Scientist: How does a helical binder grip a site that combines cysteines, a histidine, exposed backbone and several acidic side chains? The target is the copper chaperone CopZ from Actinomycetes.

Target: MSNTQSFTVEGMSCSHCENAIIKEVGKLEGVSGIHVSAQEGTLVIDSMGSASVADVISAVDEAGFDASAS

Starting binder: SMRRRVERVHRRFVELKAEIRRESTDPELRGVQDHLERVLRKAIAGADRLSEAEIKKRVTPRADDIKEVLRKKMPGRADEFIRRIDRIVNLL

Here is the predicted structure of the unmutated complex.
């Protein structure tokens, strides 16, 4: 079964930002769904429970943004 | 040092960004420019812990985003600006 984690992401301004986050978060093991909205500043992840909050924050940092769990 | 190299790239990109913005106010183009600058600033802050390869992996796709939008939004100017982006990124 999957778990849902929600994050606030600072600094997103366009669809290229969304695509960058999708790409980096998608590299994490066990991620089954990624829902990002630059307009709302939100990232919602469905996972098999292997991706930690810290792993997601690090992946978002690699994409160039700052995430915090919400 | 790697920090000084990324700082130089950042300064050169800020100059290029200003030149592009004098010719275009397109919000998509502003967005990809801001994204690359954000990545450069984070790379400067993390220069002590990020390898050259890791920094290039973060920077190159953001430079490619700008090139794609330049071709779409400023086709008559894109080749000149792309050459300058390439020169700047090659400072890494």
């Amino acid at each position: 079964m999957s778990n849902t984690q929600s994050f606030t992401v600072e600094g997103m301004s366009c669809s290229h930002c969304e695509n960058a986050i999708i790409k980096e978060v998608g590299k994490l093991e066990g991620v089954s769904g990624i829902h990002v909205s630059a307009q709302e500043g939100t990232l919602v992840i469905d996972s098999m429970g292997s991706a930690s909050v810290a792993d997601v924050i690090s992946a978002v940092d690699e994409a160039g943004f700052d995430a915090s769990a919400s | 040092s790697m920090r000084r190299r990324v700082e130089r790239v950042h300064r050169r990109f800020v100059e290029l960004k200003a030149e592009i913005r004098r010719e275009s106010t397109d919000p998509e183009l502003r967005g990809v420019q801001d994204h690359l600058e954000r990545v450069l600033r984070k790379a400067i802050a993390g220069a002590d812990r990020l390898s050259e390869a890791e920094i290039k992996k973060r920077v190159t796709p953001r430079a490619d985003d700008i090139k794609e939008v330049l071709r779409k939004k400023m086709p008559g100017r894109a080749d000149e600006f792309i050459r300058r982006i390439d020169r700047i990124v090659n400072l890494l």

Colleague: It has to match those chemistries using its second and third helices. All the structures and binding changes here are computed, and none is confirmed by measurement. We compare each variant with the reference, the best design so far.

Scientist: Binder Arg62, in helix 3, grazes the target's Ala20. What happens with leucine in its place?

Colleague: Predicted binding gets weaker, with no reliable pose. That marginal contact doesn't explain the loss.

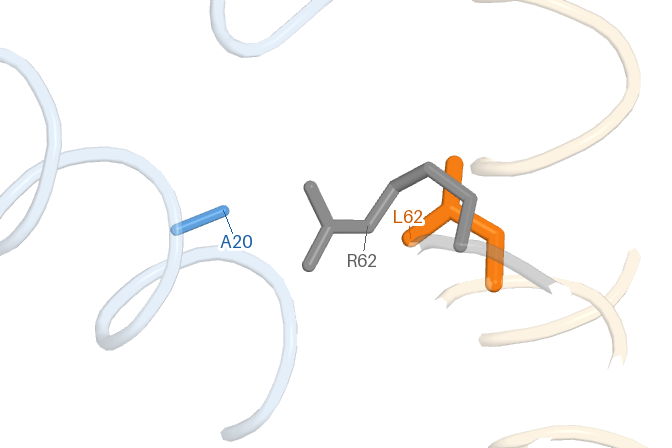
Leucine (orange) in place of Arg62 (gray), near target Ala20 (blue). Dashes in these pictures mark polar contacts in a single prediction; the text goes by what most predictions agree on, which may be fewer bonds.

Scientist: Arg38, in helix 2, hydrogen-bonds to the target's Glu10 and Gly64 backbone, rests against Gly64 and Phe65, and pairs with Asp66. What is the net effect of tyrosine there?

Colleague: A large predicted loss, and the pose becomes uncertain. Tyrosine probably cannot reproduce arginine's reach and multiple hydrogen-bond donors.

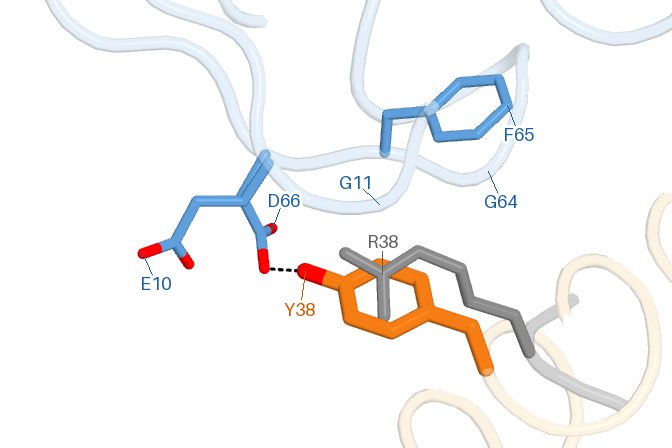
Tyrosine in place of Arg38, with target Glu10, Gly64, Phe65 and Asp66.

Scientist: Would isoleucine in place of Val59, which has no stable target contact, hurt?

Colleague: No, likely no real effect. Isoleucine doesn't engage the target either.

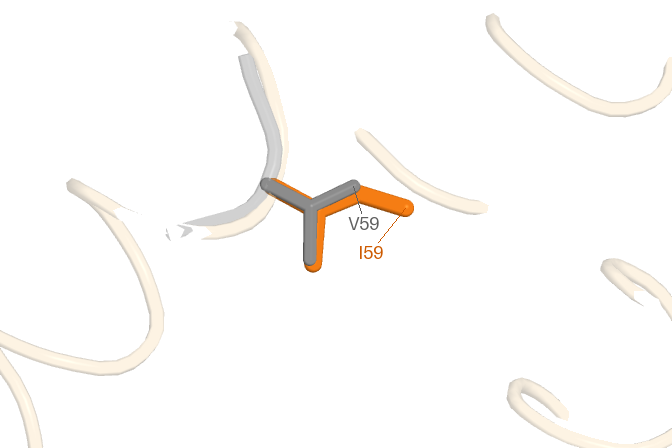
Isoleucine in place of Val59, with no target residue close enough to show.

Scientist: Is binding preserved with lysine in place of Val32, which lies against the target's His16, and glycine in place of Arg38, with its backbone bonds?

Colleague: No, predicted binding falls sharply, without a dependable pose. Glycine removes arginine's whole side chain, but the lysine may contribute too.

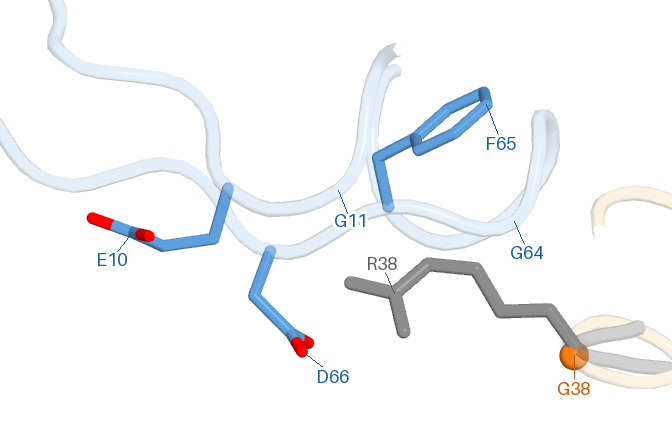
Glycine in place of Arg38, overlaid on the earlier pose, with target Glu10, Gly64 and Asp66.

Scientist: Would the binder hold more firmly with that glycine plus arginine in place of Glu68, which brushes the target's His16?

Colleague: No, far less firmly in the prediction, and the pose is unresolved. Losing Arg38 is the common suspect, though neither pair isolates it.

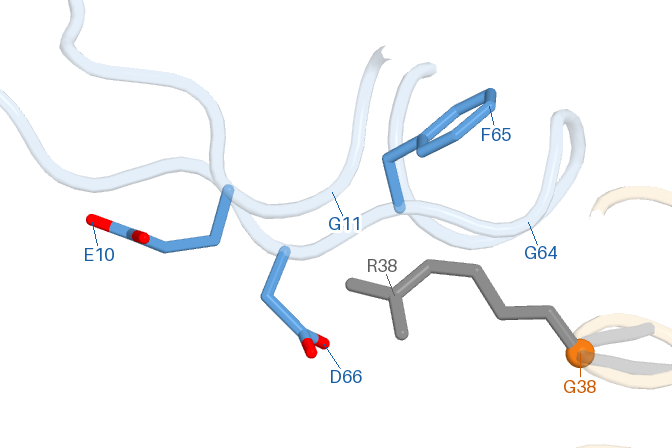
Glycine in place of Arg38, overlaid on the earlier pose, near target Glu10, Phe65 and Asp66.

Scientist: Glu28 leans on the target's His16, while Arg58 pairs with its Asp61 and touches its Glu62. Is aspartate in place of Glu28, with isoleucine in place of Arg58, stronger or weaker?

Colleague: Weaker, as modelled, with no settled pose. Either the shorter acid or the missing positive charge could be responsible.

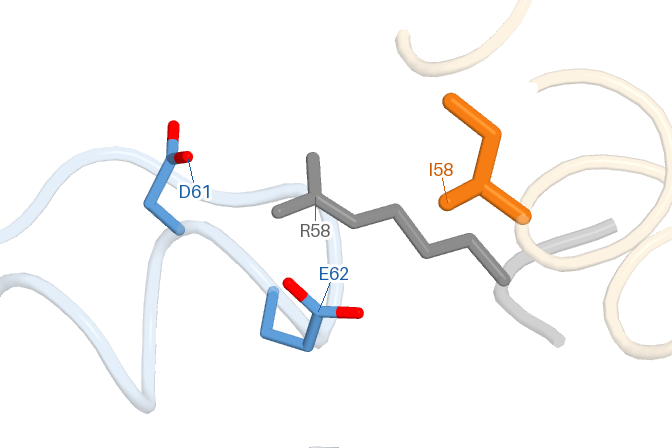
Isoleucine in place of Arg58, with target Asp61 and Glu62.

Scientist: What happens with glutamate in place of Asp34, which makes no lasting contact?

Colleague: Predicted binding is roughly unchanged. The longer acid just reaches the target's Ser13, apparently too lightly to matter.

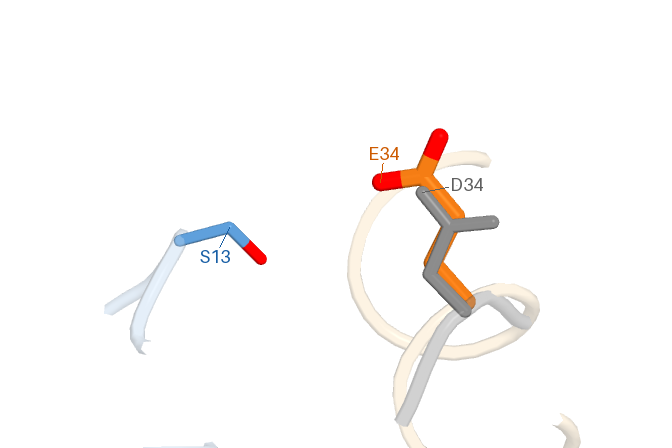
Glutamate in place of Asp34, near target Ser13.

Scientist: Binder Asp65, in helix 3, sits against the target's His16. What is the net effect of histidine there?

Colleague: A predicted loss, with no trustworthy pose. The target's histidine may prefer a negatively charged neighbour.

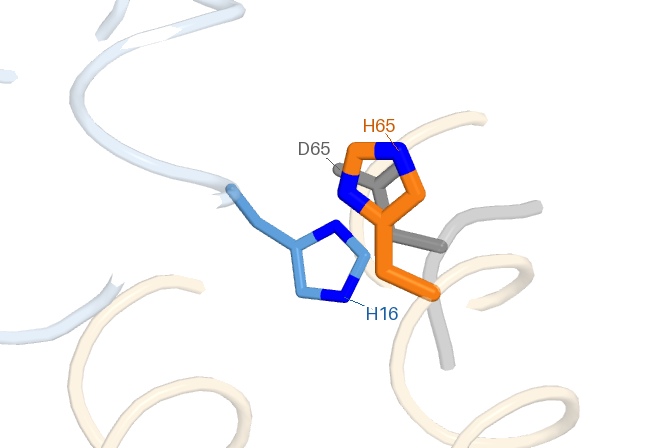
Histidine in place of Asp65, beside target His16.

Scientist: Val39 skims the target's Ala63 and Gly64. Would it hurt to put methionine there, and lysine in place of Arg58, the partner of target Asp61?

Colleague: No, little change is expected. Methionine settles against both residues, lysine pairs with target Glu62 instead, and binder Lys42 gains contact with target Phe65. These shifts bring no clear advantage, so the reference stays.

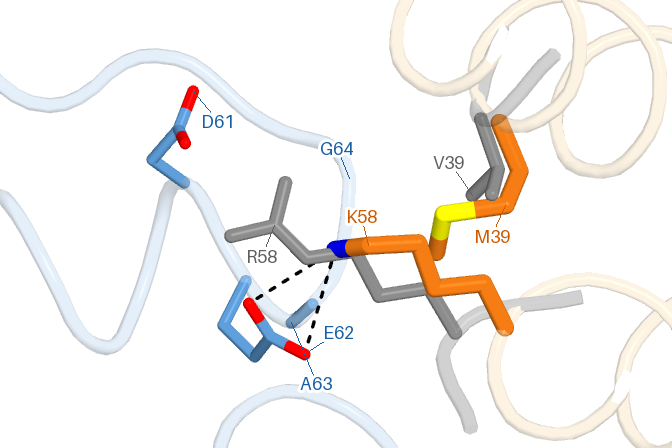
Methionine in place of Val39 and lysine in place of Arg58, with target Asp61, Glu62, Ala63 and Gly64.

Scientist: His35, in helix 2, touches the target's Cys17 and Phe65 and hydrogen-bonds to its Ala63 backbone. Is binding preserved with tyrosine in its place?

Colleague: Preserved and improved, by prediction, so this becomes the reference. Tyrosine keeps those contacts and adds the target's Cys14, His16 and Ala20. The larger ring seems to fill the space better while still offering a hydrogen bond. Elsewhere, binder Gly31 bonds through its backbone to target Ser13 and Arg58 pairs with target Glu62, while Lys42 stops packing against target Asp61.

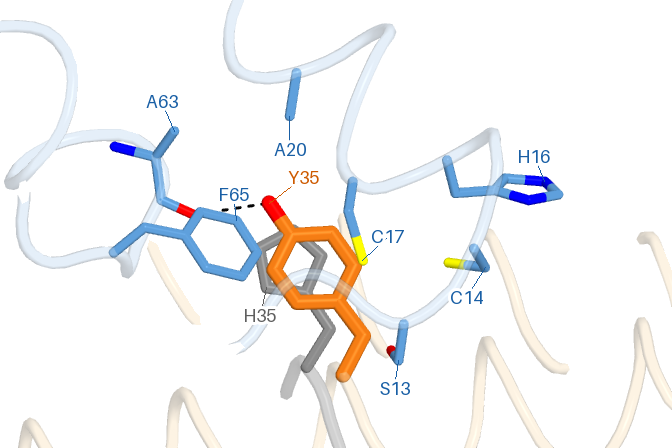
Tyrosine in place of His35, with target Cys14, His16, Cys17, Ala20, Ala63 and Phe65.

Scientist: With Tyr35 present, would histidine in place of Asp65, beside the target's His16, hold more firmly?

Colleague: No, much less firmly, the prediction says, and the pose is doubtful. Tyrosine evidently doesn't compensate for losing the aspartate.

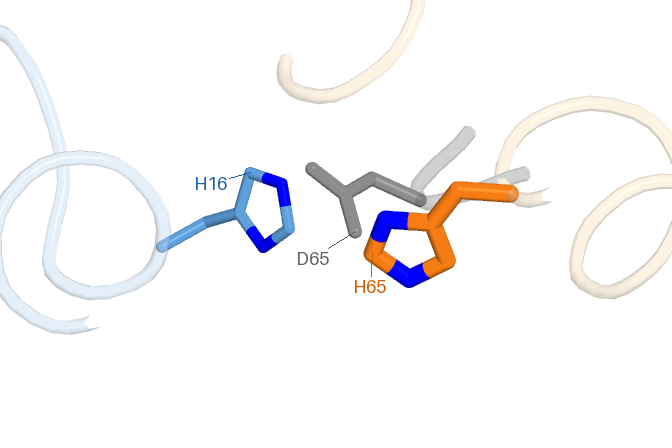
Histidine in place of Asp65, next to target His16.

Scientist: Lys42, in helix 2, pairs with the target's Asp61 and Asp66 and touches its Gly64. Is arginine there stronger or weaker?

Colleague: Stronger, as computed, and we carry it forward. Both salt bridges remain, joined by a hydrogen bond to the target's Gly64 backbone and packing against its Phe65. The broad guanidinium group can probably serve more partners than lysine's single amine.

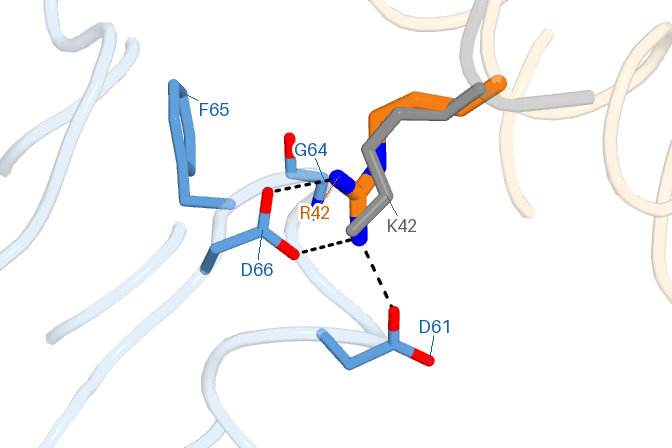
Arginine in place of Lys42, with target Asp61, Gly64, Phe65 and Asp66.

Scientist: Arg58 now pairs with the target's Asp61 and Glu62, and binder Arg62 grazes its Ala20. What happens with leucine in place of Arg58 and methionine in place of Arg62?

Colleague: Predicted binding gets much weaker, with no convincing pose. Removing two positive charges near an acidic patch is a plausible cause, but their shares can't be separated.

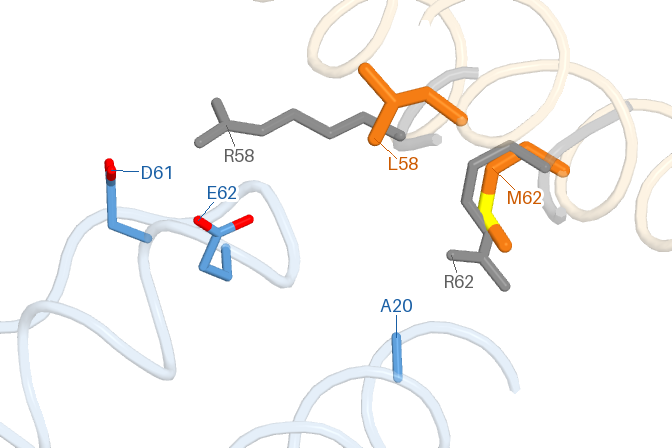
Leucine in place of Arg58 and methionine in place of Arg62, with target Ala20, Asp61 and Glu62.

Scientist: Arg38 still bonds to the target's Glu10 and Gly64 backbone, and now lies against Gly11 and Phe65. What is the net effect of glutamate there?

Colleague: A large computed loss, leaving the pose undetermined. Glutamate cannot donate those hydrogen bonds, and the target's nearby acids probably repel it.

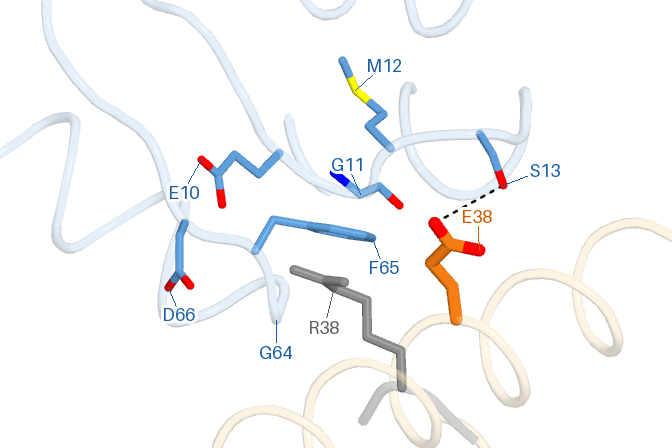
Glutamate in place of Arg38, with target Glu10, Gly11, Gly64, Phe65 and Asp66.

Scientist: Would glutamine in place of that same Arg38 hurt?

Colleague: Yes, it's predicted to hurt, though less severely. It keeps the target's Gly64 bond and Phe65 contact but misses Glu10 and Gly11, and binder Gly31 loses its bond to target Ser13. A shorter, neutral donor seems to do only part of the job.

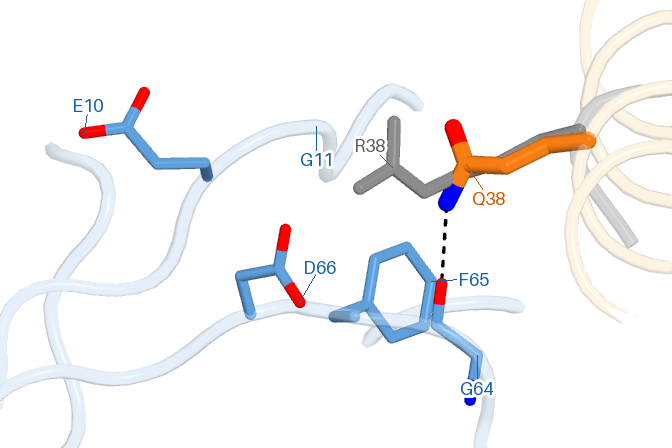
Glutamine in place of Arg38, with target Glu10, Gly11, Gly64 and Phe65.

Scientist: Is binding preserved with asparagine in place of Asp65, against the target's His16?

Colleague: No, it's reduced in the model. Asparagine still touches His16, so packing doesn't explain it. As with histidine, the missing negative charge may matter.

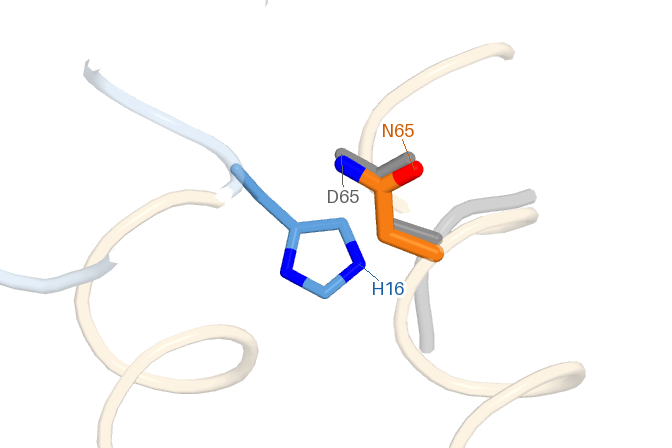
Asparagine in place of Asp65, beside target His16.

Scientist: Gly31 bonds to the target's Ser13, and Val32 rests on its His16. Would glutamate in place of Gly31, with alanine in place of Val32, hold more firmly?

Colleague: No, less firmly, as predicted. Glutamate touches target Cys14 but the Ser13 bond goes, and alanine hardly reaches His16. Binder Glu28 also loses His16, and Arg38 its bond to target Glu10. Either substitution might unseat the helix.

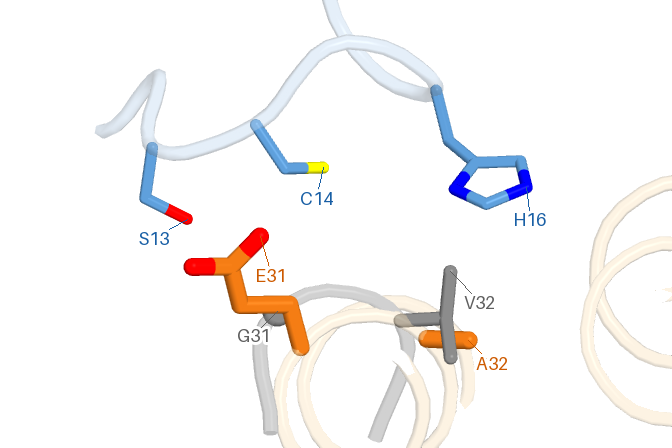
Glutamate in place of Gly31 and alanine in place of Val32, with target Ser13, Cys14 and His16.

Scientist: Glu28 touches the target's His16, and Tyr35 spans its cysteines and Phe65. Is arginine in place of Glu28, with leucine in place of Tyr35, stronger or weaker?

Colleague: Far weaker by prediction, with no credible pose. Leucine lacks the ring and hydroxyl, though the charge reversal could also contribute.

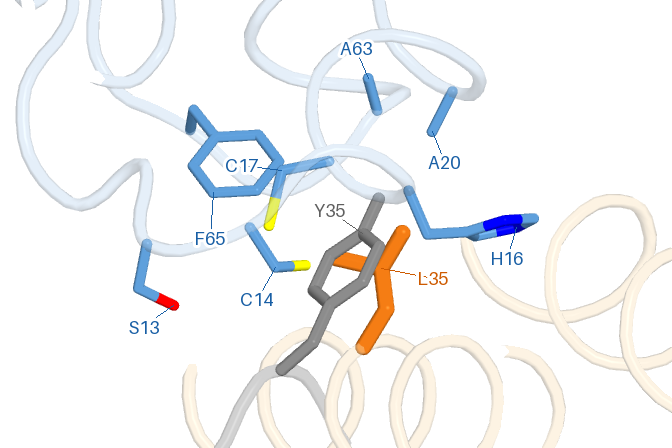
Leucine in place of Tyr35, with target Cys14, His16, Cys17, Ala63 and Phe65.

Scientist: Neither Gly46 in helix 2 nor Glu54 in helix 3 has a persistent target contact. What happens with lysine in place of Gly46 and threonine in place of Glu54?

Colleague: Predicted binding improves, and both are kept. Lysine pairs with target Asp61, while Arg58 gives up that partner and lies closer against target Glu62. Threonine makes no stable contact. The new salt bridge may help, but so may removing an acid, and neither substitution appears alone.

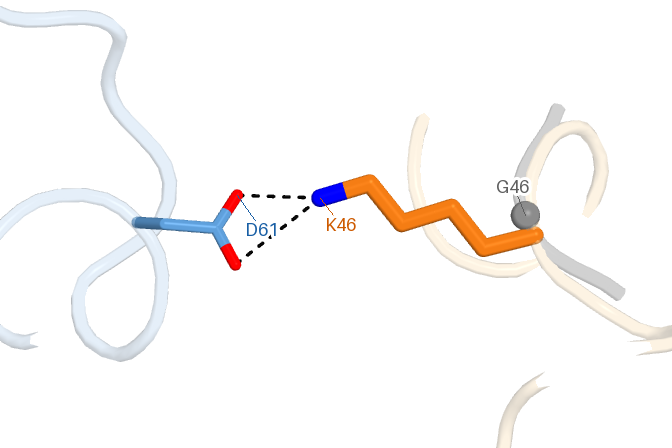
Lysine in place of Gly46, with target Asp61.

Scientist: Which design is best overall?

Colleague: That last one, carrying Tyr35, Arg42, Lys46 and Thr54. It is predicted to bind far better than the start, with a confidently modelled interface.

Final binder: SMRRRVERVHRRFVELKAEIRRESTDPELRGVQDYLERVLRRAIAKADRLSEATIKKRVTPRADDIKEVLRKKMPGRADEFIRRIDRIVNLL

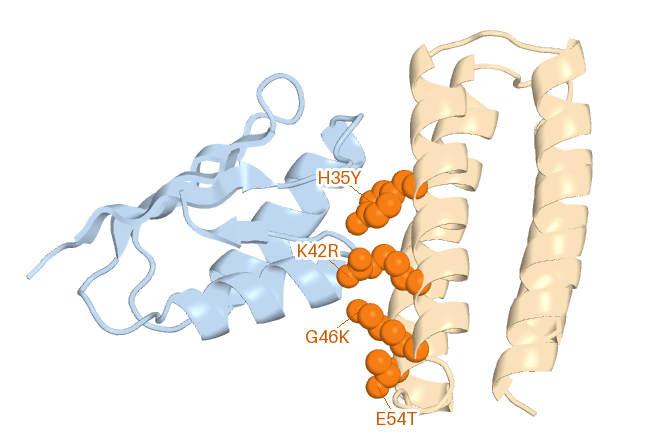
The final complex, with the target pale blue, the binder pale orange and the substituted side chains as orange spheres.

Scientist: So what does this target want from a binder?

Colleague: The predictions favor tyrosine at binder position 35, covering the target's His16, Cys17, Ala20 and Phe65 while bonding to its Ala63 backbone. They favor arginines at 38 and 42, the first bridging the target's Glu10 and Gly64 backbone, the second engaging its Asp61, Asp66 and Gly64. Positive side chains at 46 and 58 suit the target's Asp61 and Glu62, and binder Val32 and Asp65 flank its His16, though the evidence for 32, 46 and 58 comes from paired substitutions. The predictions argue against replacing Arg38, removing the acid at binder position 65, or trading the arginines of helix 3 for hydrophobic residues.